A glutamate stands out at the edge of a target site otherwise rich in alanine, proline and leucine. The target is a Nocardioides protein of the haloacid dehalogenase superfamily (subfamily IA, variant 3), and the binder is a nanobody with three binding loops, CDR1 to CDR3. All structures and outcomes here are computed, not measured.

Target: MTATLAAVLWDMDGTLIDSEPIWIAQQFVLAEQHGATWSTEQGLALVGADMHDTARAMQAVGVDLDSVELVATLERAVIDSLRETVLWRPGARELLSALRQRGIPCAIATTSSHEMAELVASAAPDGAISVVVGSEDVTRTKPSPEPYLRAAELLGVRIEQCVAVEDSPNGLASAVASGAATVAVPNDAVLPEAGAFTTWPTLAGRTVADLAALLG

Starting binder: EVQLVESGGGVVQPGRSLRLSCAASGFIIIFNRMHWVRQAPGKGLEWIGNILSEEVTYYNPSLKSLVTISRDDSTNTLYLQMNSLRAEDTAIYYCARDLRPGQPTDDIKYFDSWGKGTLVTVSS

Numbering runs sequentially along each chain, without an antibody scheme. Each step changes two binder residues in the parent, the best design so far, and only improvements carry forward.

## Step 1: Arg33 and Pro104

Arg33 hydrogen-bonds to the target's Ala180 backbone and meets its Ala196; Pro104 rests on target Gly179. Does histidine in place of Arg33, with threonine in place of Pro104, make a better predicted binder?

Prediction: No, a far worse one. No reliable pose emerges. Histidine may lack the reach and steady positive charge needed here, though threonine could also be responsible.

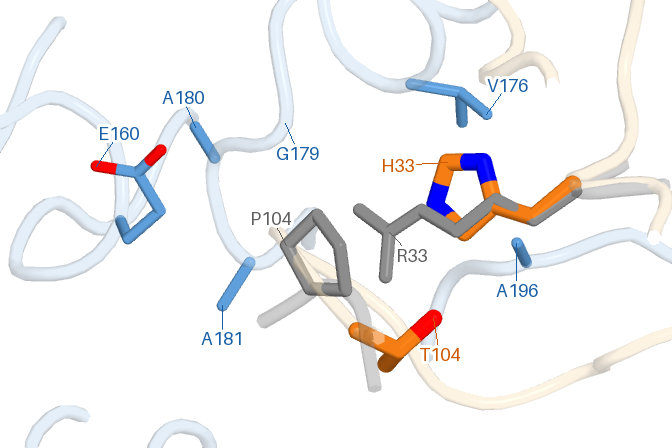
Histidine in place of Arg33 and threonine in place of Pro104 (old gray, new orange), overlaid on the parent's pose near target Gly179, Ala180 and Ala196 (blue). Each close-up shows one of several predicted models, with close polar atoms joined by dashes; the discussion ignores those that don't recur across predictions.

## Step 2: Ser53 and Pro101

Ser53 touches target Pro145; Pro101 lies against target Phe197 and Thr198 and forms a backbone hydrogen bond with target Thr182. With proline in place of Ser53 and glycine in place of Pro101, which way does predicted binding move?

Prediction: Sharply downward. The binder's placement is uncertain. Glycine may cost CDR3 packing and stiffness, while proline may distort CDR2.

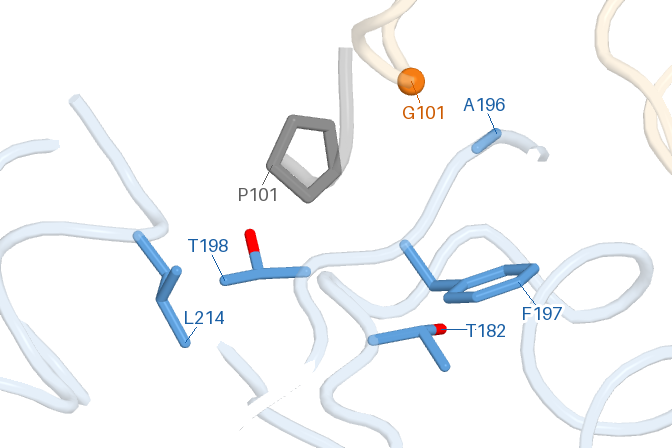
Glycine in place of Pro101, overlaid on the parent's pose near target Thr182, Phe197 and Thr198.

## Step 3: Ile30 and Tyr58

Ile30 contacts target Ala173, and Tyr58 hydrogen-bonds to target Glu160. Can you tell whether methionine in place of Ile30, with glycine in place of Tyr58, improves predicted affinity?

Prediction: No, it drops steeply. The new contacts are unresolved, but glycine cannot supply tyrosine's hydroxyl, which may contribute.

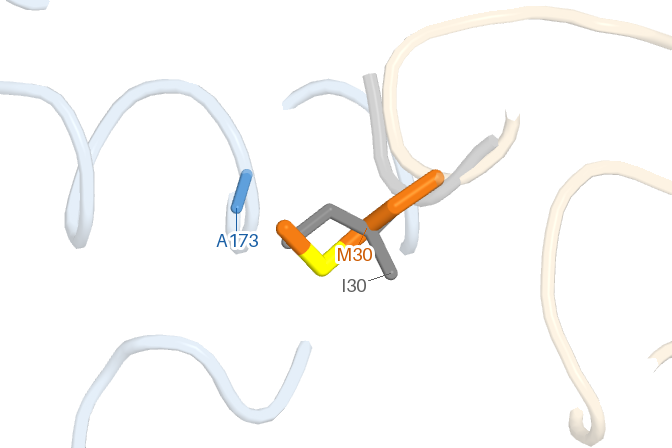
Methionine in place of Ile30, beside target Ala173.

## Step 4: Phe31 and Val56

Phe31 nestles among target Pro169, Leu172, Ala173 and Pro192; Val56 grazes target Pro145, Leu149 and Ala177. Does tyrosine in place of Phe31, with glycine in place of Val56, make a better predicted binder?

Prediction: No, a much worse one. There is no dependable pose. Glycine may loosen CDR2, but this pairing cannot separate the two effects.

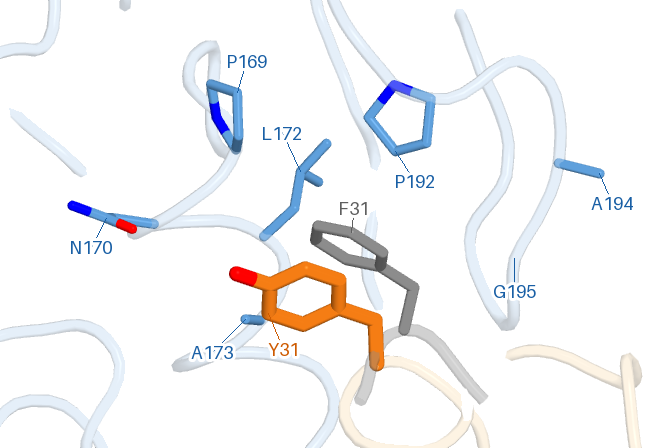
Tyrosine in place of Phe31, overlaid on the parent's pose among target Pro169, Leu172 and Pro192.

## Step 5: Phe31 and Leu52

Phe31 occupies that nonpolar pocket, and Leu52 leans on target Ala177. With histidine in place of Phe31 and isoleucine in place of Leu52, which direction does modelled binding take?

Prediction: Downward, by a wide margin. The complex is poorly defined. A smaller, more polar ring probably suits the pocket less, and isoleucine's branching may fit awkwardly.

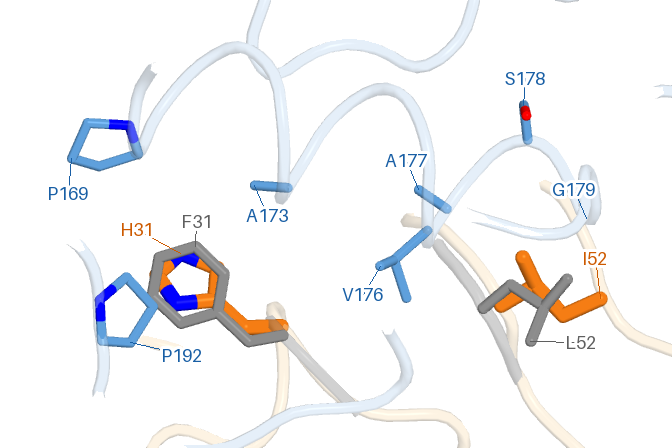
Histidine in place of Phe31 and isoleucine in place of Leu52, overlaid on the parent's pose near target Pro169, Ala173 and Ala177.

## Step 6: Ile30 and Tyr58

Ile30 still meets target Ala173, and Tyr58 target Glu160. Would you expect tyrosine in place of Ile30, with leucine in place of Tyr58, to improve affinity?

Prediction: No, expected affinity falls heavily. No trustworthy pose results. Leucine cannot keep the hydrogen bond, and the new ring may crowd CDR1.

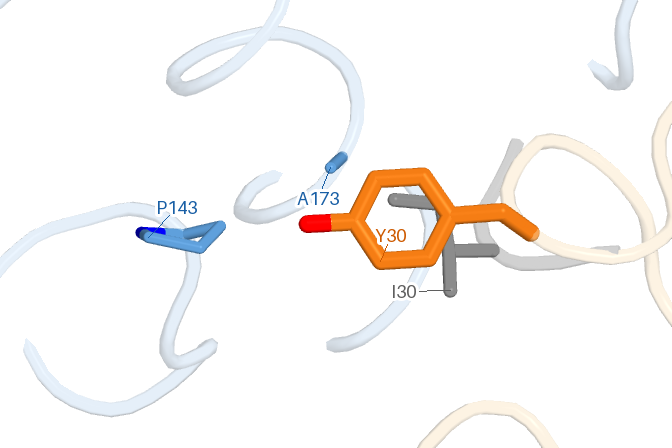
Tyrosine in place of Ile30, near target Pro143 and Ala173.

## Step 7: Arg33 and Glu55

Arg33 bonds to the target's Ala180 backbone; Glu55 forms a salt bridge with target Arg140. Does leucine in place of both Arg33 and Glu55 make a better predicted binder?

Prediction: No, a far worse one. Its placement is doubtful. Leucine can form neither polar link, a plausible reason for the loss.

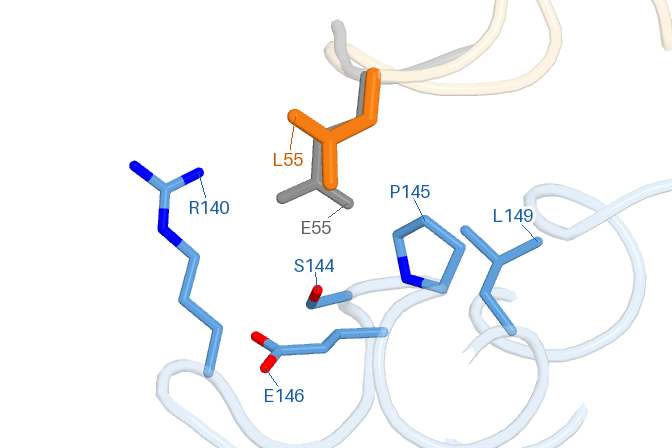
Leucine in place of Glu55, near target Arg140, Ser144 and Pro145.

## Step 8: Leu52 and Pro101

Leu52 contacts target Ala177, and Pro101 target Thr182, Phe197 and Thr198. For threonine in place of Leu52 and arginine in place of Pro101, which way does computed binding shift?

Prediction: Steeply downward. The contacts cannot be assigned. Both changes add polarity where nonpolar packing may be needed.

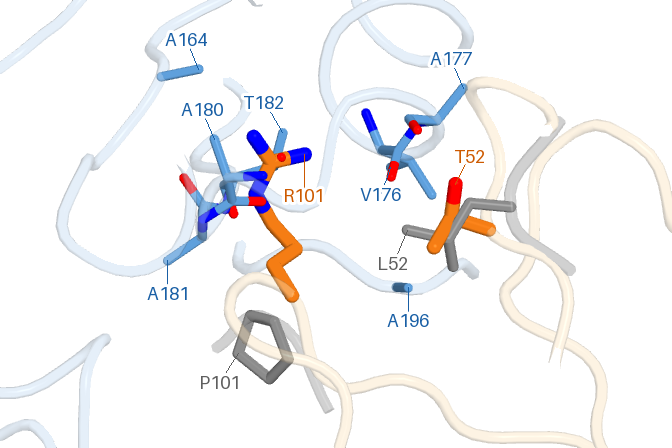
Threonine in place of Leu52 and arginine in place of Pro101, overlaid on the parent's pose near target Ala177 and Thr182.

## Step 9: Leu52 and Leu99

Leu52 sits against target Ala177, and Leu99 against target Gly195. Can you tell whether valine in place of Leu52, with methionine in place of Leu99, improves predicted affinity?

Prediction: No, it drops. The pose is uncertain. Both replacements are nonpolar, so shape may matter, with valine perhaps too short.

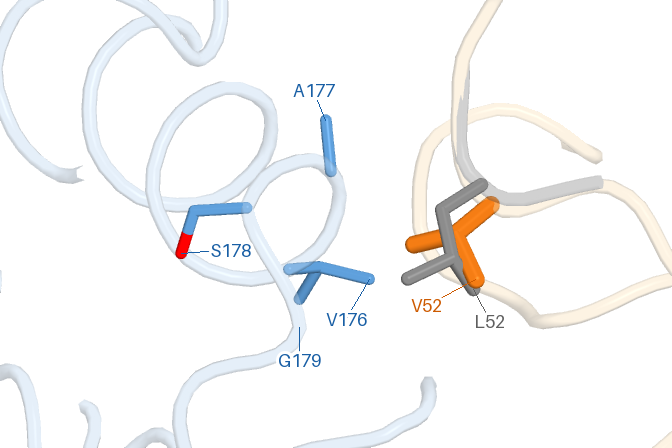
Valine in place of Leu52, near target Val176 and Ala177.

## Step 10: Ile30 and Val56

Ile30 touches target Ala173, while Val56 skims target Pro145, Leu149 and Ala177. Does glutamine in place of Ile30, with asparagine in place of Val56, make a better predicted binder?

Prediction: No, a worse one. No clear arrangement emerges, but polar amides may be poor partners for these hydrocarbon surfaces.

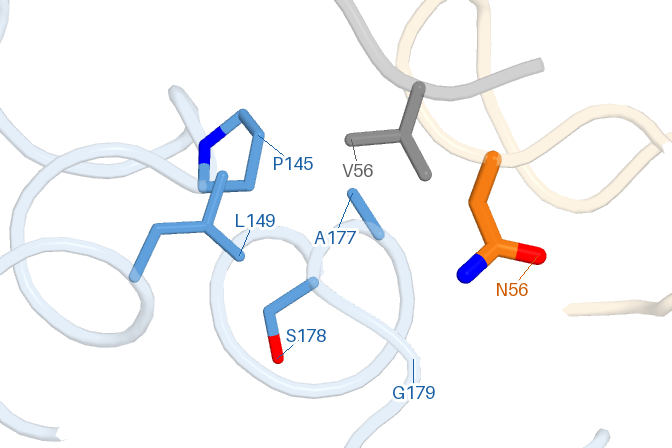
Asparagine in place of Val56, near target Pro145, Leu149 and Ala177.

## Step 11: Phe31 and Ser53

Phe31 fills the pocket beside target Leu172, and Ser53 meets target Pro145. With glycine in place of Phe31 and asparagine in place of Ser53, which way does predicted binding go?

Prediction: Far downward. The pose is unreliable. Removing the ring probably empties the pocket, although asparagine may share the blame.

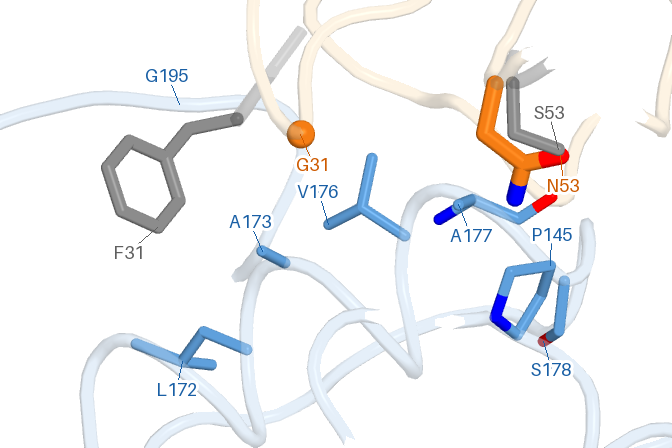
Glycine in place of Phe31 and asparagine in place of Ser53, overlaid on the parent's pose near target Pro145, Leu172 and Ala173.

## Step 12: Leu99 and Gln103

Leu99 rests on target Gly195, and Gln103 on target Glu160. Would you expect valine in place of Leu99, with proline in place of Gln103, to improve affinity?

Prediction: Yes, expected affinity improves greatly. Val99 only brushes target Gly195, Ala196 and Phe197. Pro103 presses against target Glu160 and Leu215, and binder Pro101 gains contact with target Leu214. Proline may stiffen CDR3 in a fitting shape, though valine could help too. Both changes carry forward.

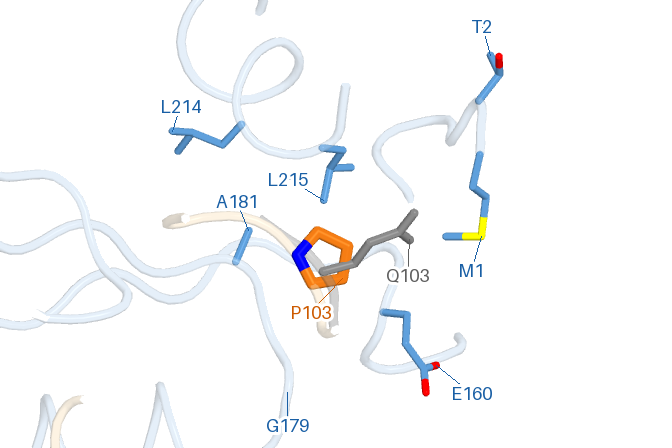
Proline in place of Gln103, near target Glu160, Leu214 and Leu215.

## Step 13: Phe31 and Thr57

Phe31 sits in its pocket and shares a backbone hydrogen bond with target Ala196; Thr57 has no consistent target contact. Does tyrosine in place of Phe31, with isoleucine in place of Thr57, make a better predicted binder?

Prediction: Yes, it does. Tyr31 keeps those contacts and adds a hydrogen bond to the target's Pro169 backbone. That may explain the gain, although Ile57, with no steady contact, could act indirectly. Step 4's loss now seems more likely due to glycine. Both changes join the parent.

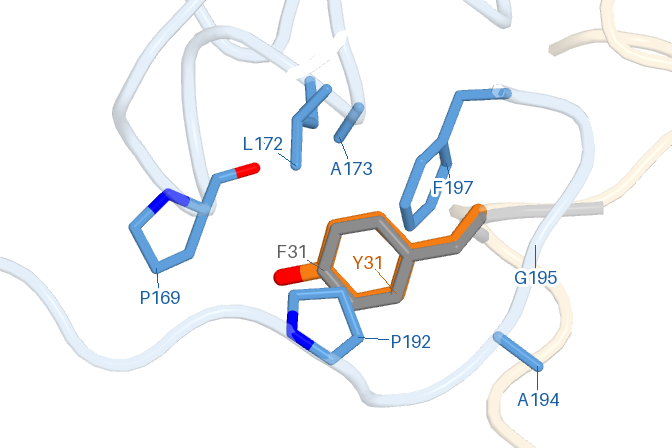
Tyrosine in place of Phe31, among target Pro169, Leu172, Ala173 and Pro192.

## Step 14: Asp98 and Pro104

Asp98 grazes target Ala196, and Pro104 lies on target Gly179. With serine in place of Asp98 and glycine in place of Pro104, which direction does modelled binding take?

Prediction: Sharply downward. Ser98 makes no lasting contact, and Gly104 merely skims target Glu160. Binder Glu55 gains packing against target Arg140, but the hydrogen bonds to target Glu160 and Thr182 disappear, as does binder Ile30's packing. Such scattered losses suggest that a slacker CDR3 shifts the whole binder.

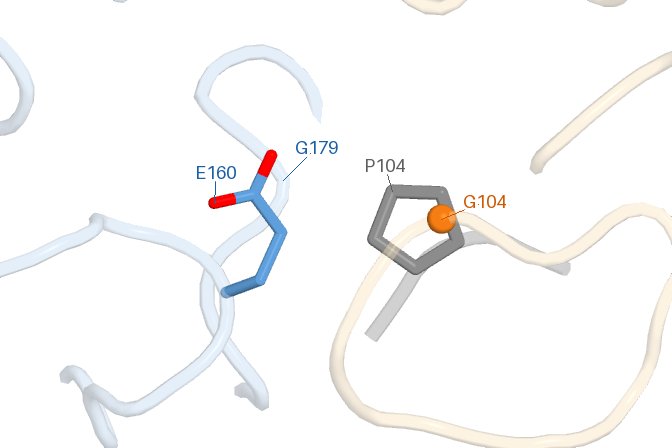
Glycine in place of Pro104, near target Glu160 and Gly179.

## Step 15: Arg33 and Gly102

In this parent, Arg33 hydrogen-bonds to the backbone of target Val176 and Ala180; Gly102 lightly touches target Ala180, Ala181 and Leu214. Can you tell whether lysine in place of Arg33, with asparagine in place of Gly102, improves predicted affinity?

Prediction: Yes, it improves. Lys33 stays against target Ala196 without arginine's hydrogen bonds, while Asn102 bonds to the target's Leu214 backbone. Binder Pro103 gains packing with target Ala181, and binder Ile30 loses its hold on target Ala173. The CDR3 gains may outweigh the losses. Both changes are kept.

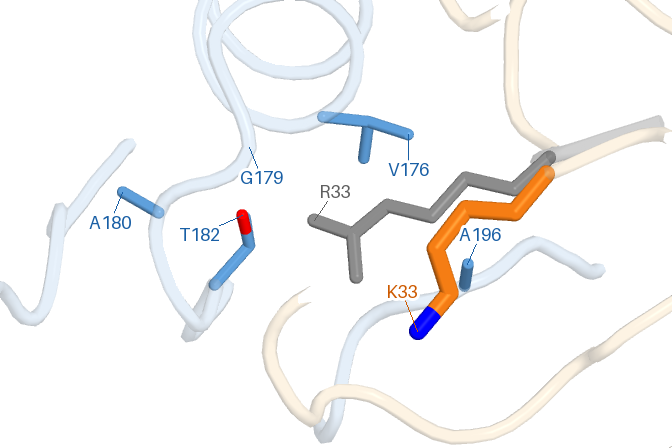
Lysine in place of Arg33, near target Val176, Ala180 and Ala196.

## Step 16: Val56 and Asn102

Val56 now rests against target Pro145, and Asn102 bonds to target Leu214. Does glycine in place of both Val56 and Asn102 make a better predicted binder?

Prediction: No, a far worse one. Gly56 has no steady contact, and Gly102 only brushes target Ala181 and Leu214. Binder Asn32 picks up target Gly195, but the bond to target Glu160 and the packing against target Ala181 are lost. Removing both side chains probably costs contact and loop rigidity.

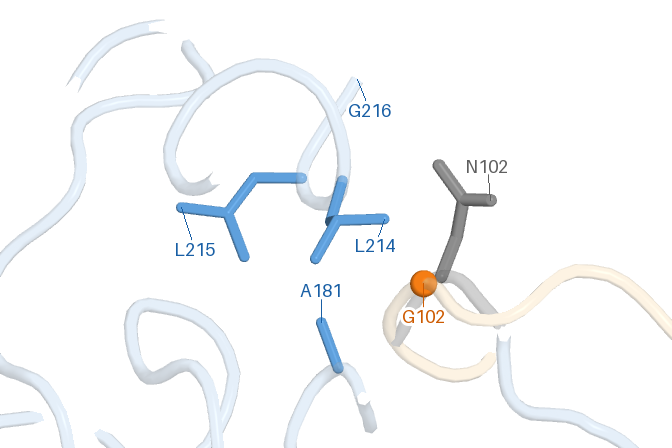
Glycine in place of Asn102, near target Ala181, Leu214 and Leu215.

## Step 17: Tyr58 and Arg100

Tyr58 hydrogen-bonds to target Glu160, and Arg100 scarcely reaches target Ala196. With arginine in place of Tyr58 and tyrosine in place of Arg100, which way does predicted binding move?

Prediction: Steeply downward. Arg58 forms a salt bridge with target Glu160, and Tyr100 keeps the faint touch on target Ala196. These contacts do not explain the drop.

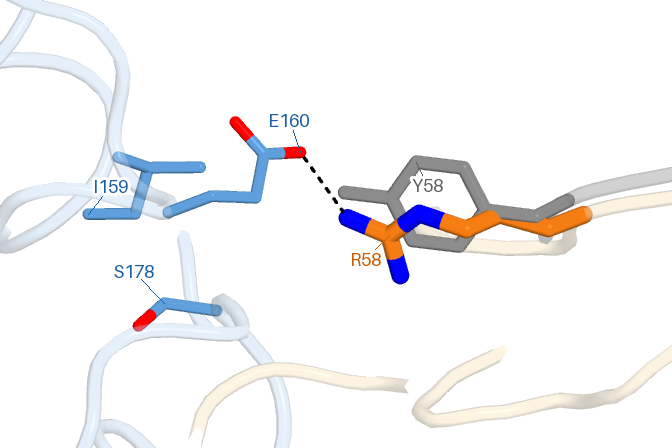
Arginine in place of Tyr58, near target Ile159, Glu160 and Ser178.

## What the predictions favor

The best design comes from step 15 and ranks far above the start in predicted binding. It carries Tyr31, Lys33, Ile57, Val99, Asn102 and Pro103.

Final binder: EVQLVESGGGVVQPGRSLRLSCAASGFIIIYNKMHWVRQAPGKGLEWIGNILSEEVIYYNPSLKSLVTISRDDSTNTLYLQMNSLRAEDTAIYYCARDVRPNPPTDDIKYFDSWGKGTLVTVSS

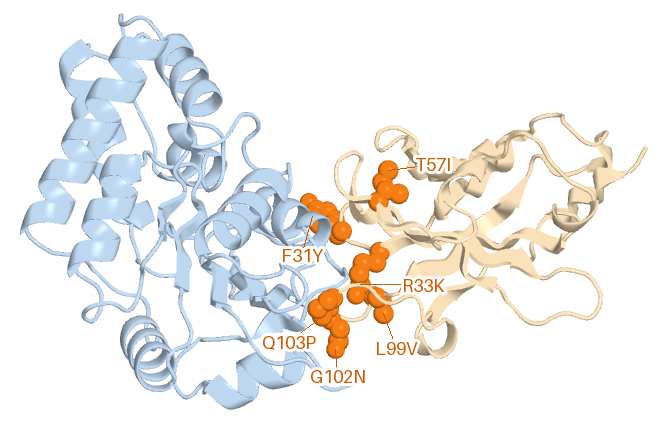
The final complex, with the target pale blue, the binder pale orange and side chains that differ from the start as orange spheres.

Because the changes come in pairs, preferences at single positions are inferences. In CDR1, the predictions favor a large aromatic ring at 31 for the pocket of target Pro169, Leu172, Ala173 and Pro192. Tyrosine's extra hydrogen bond is absent from the final complex, so the ring seems the steadier asset. Position 33 suits a long, positive side chain.

In CDR2, they favor Leu52 and Val56 against target Ala177 and Pro145, Glu55 paired with target Arg140, and Tyr58 bonded to target Glu160. In CDR3, they favor prolines at 101, 103 and 104 for close packing, with Asn102 reaching the target's Leu214 backbone.

They disfavor glycine at these contact positions, polar replacements for the nonpolar contacts, and trading away Tyr58, even for a salt bridge.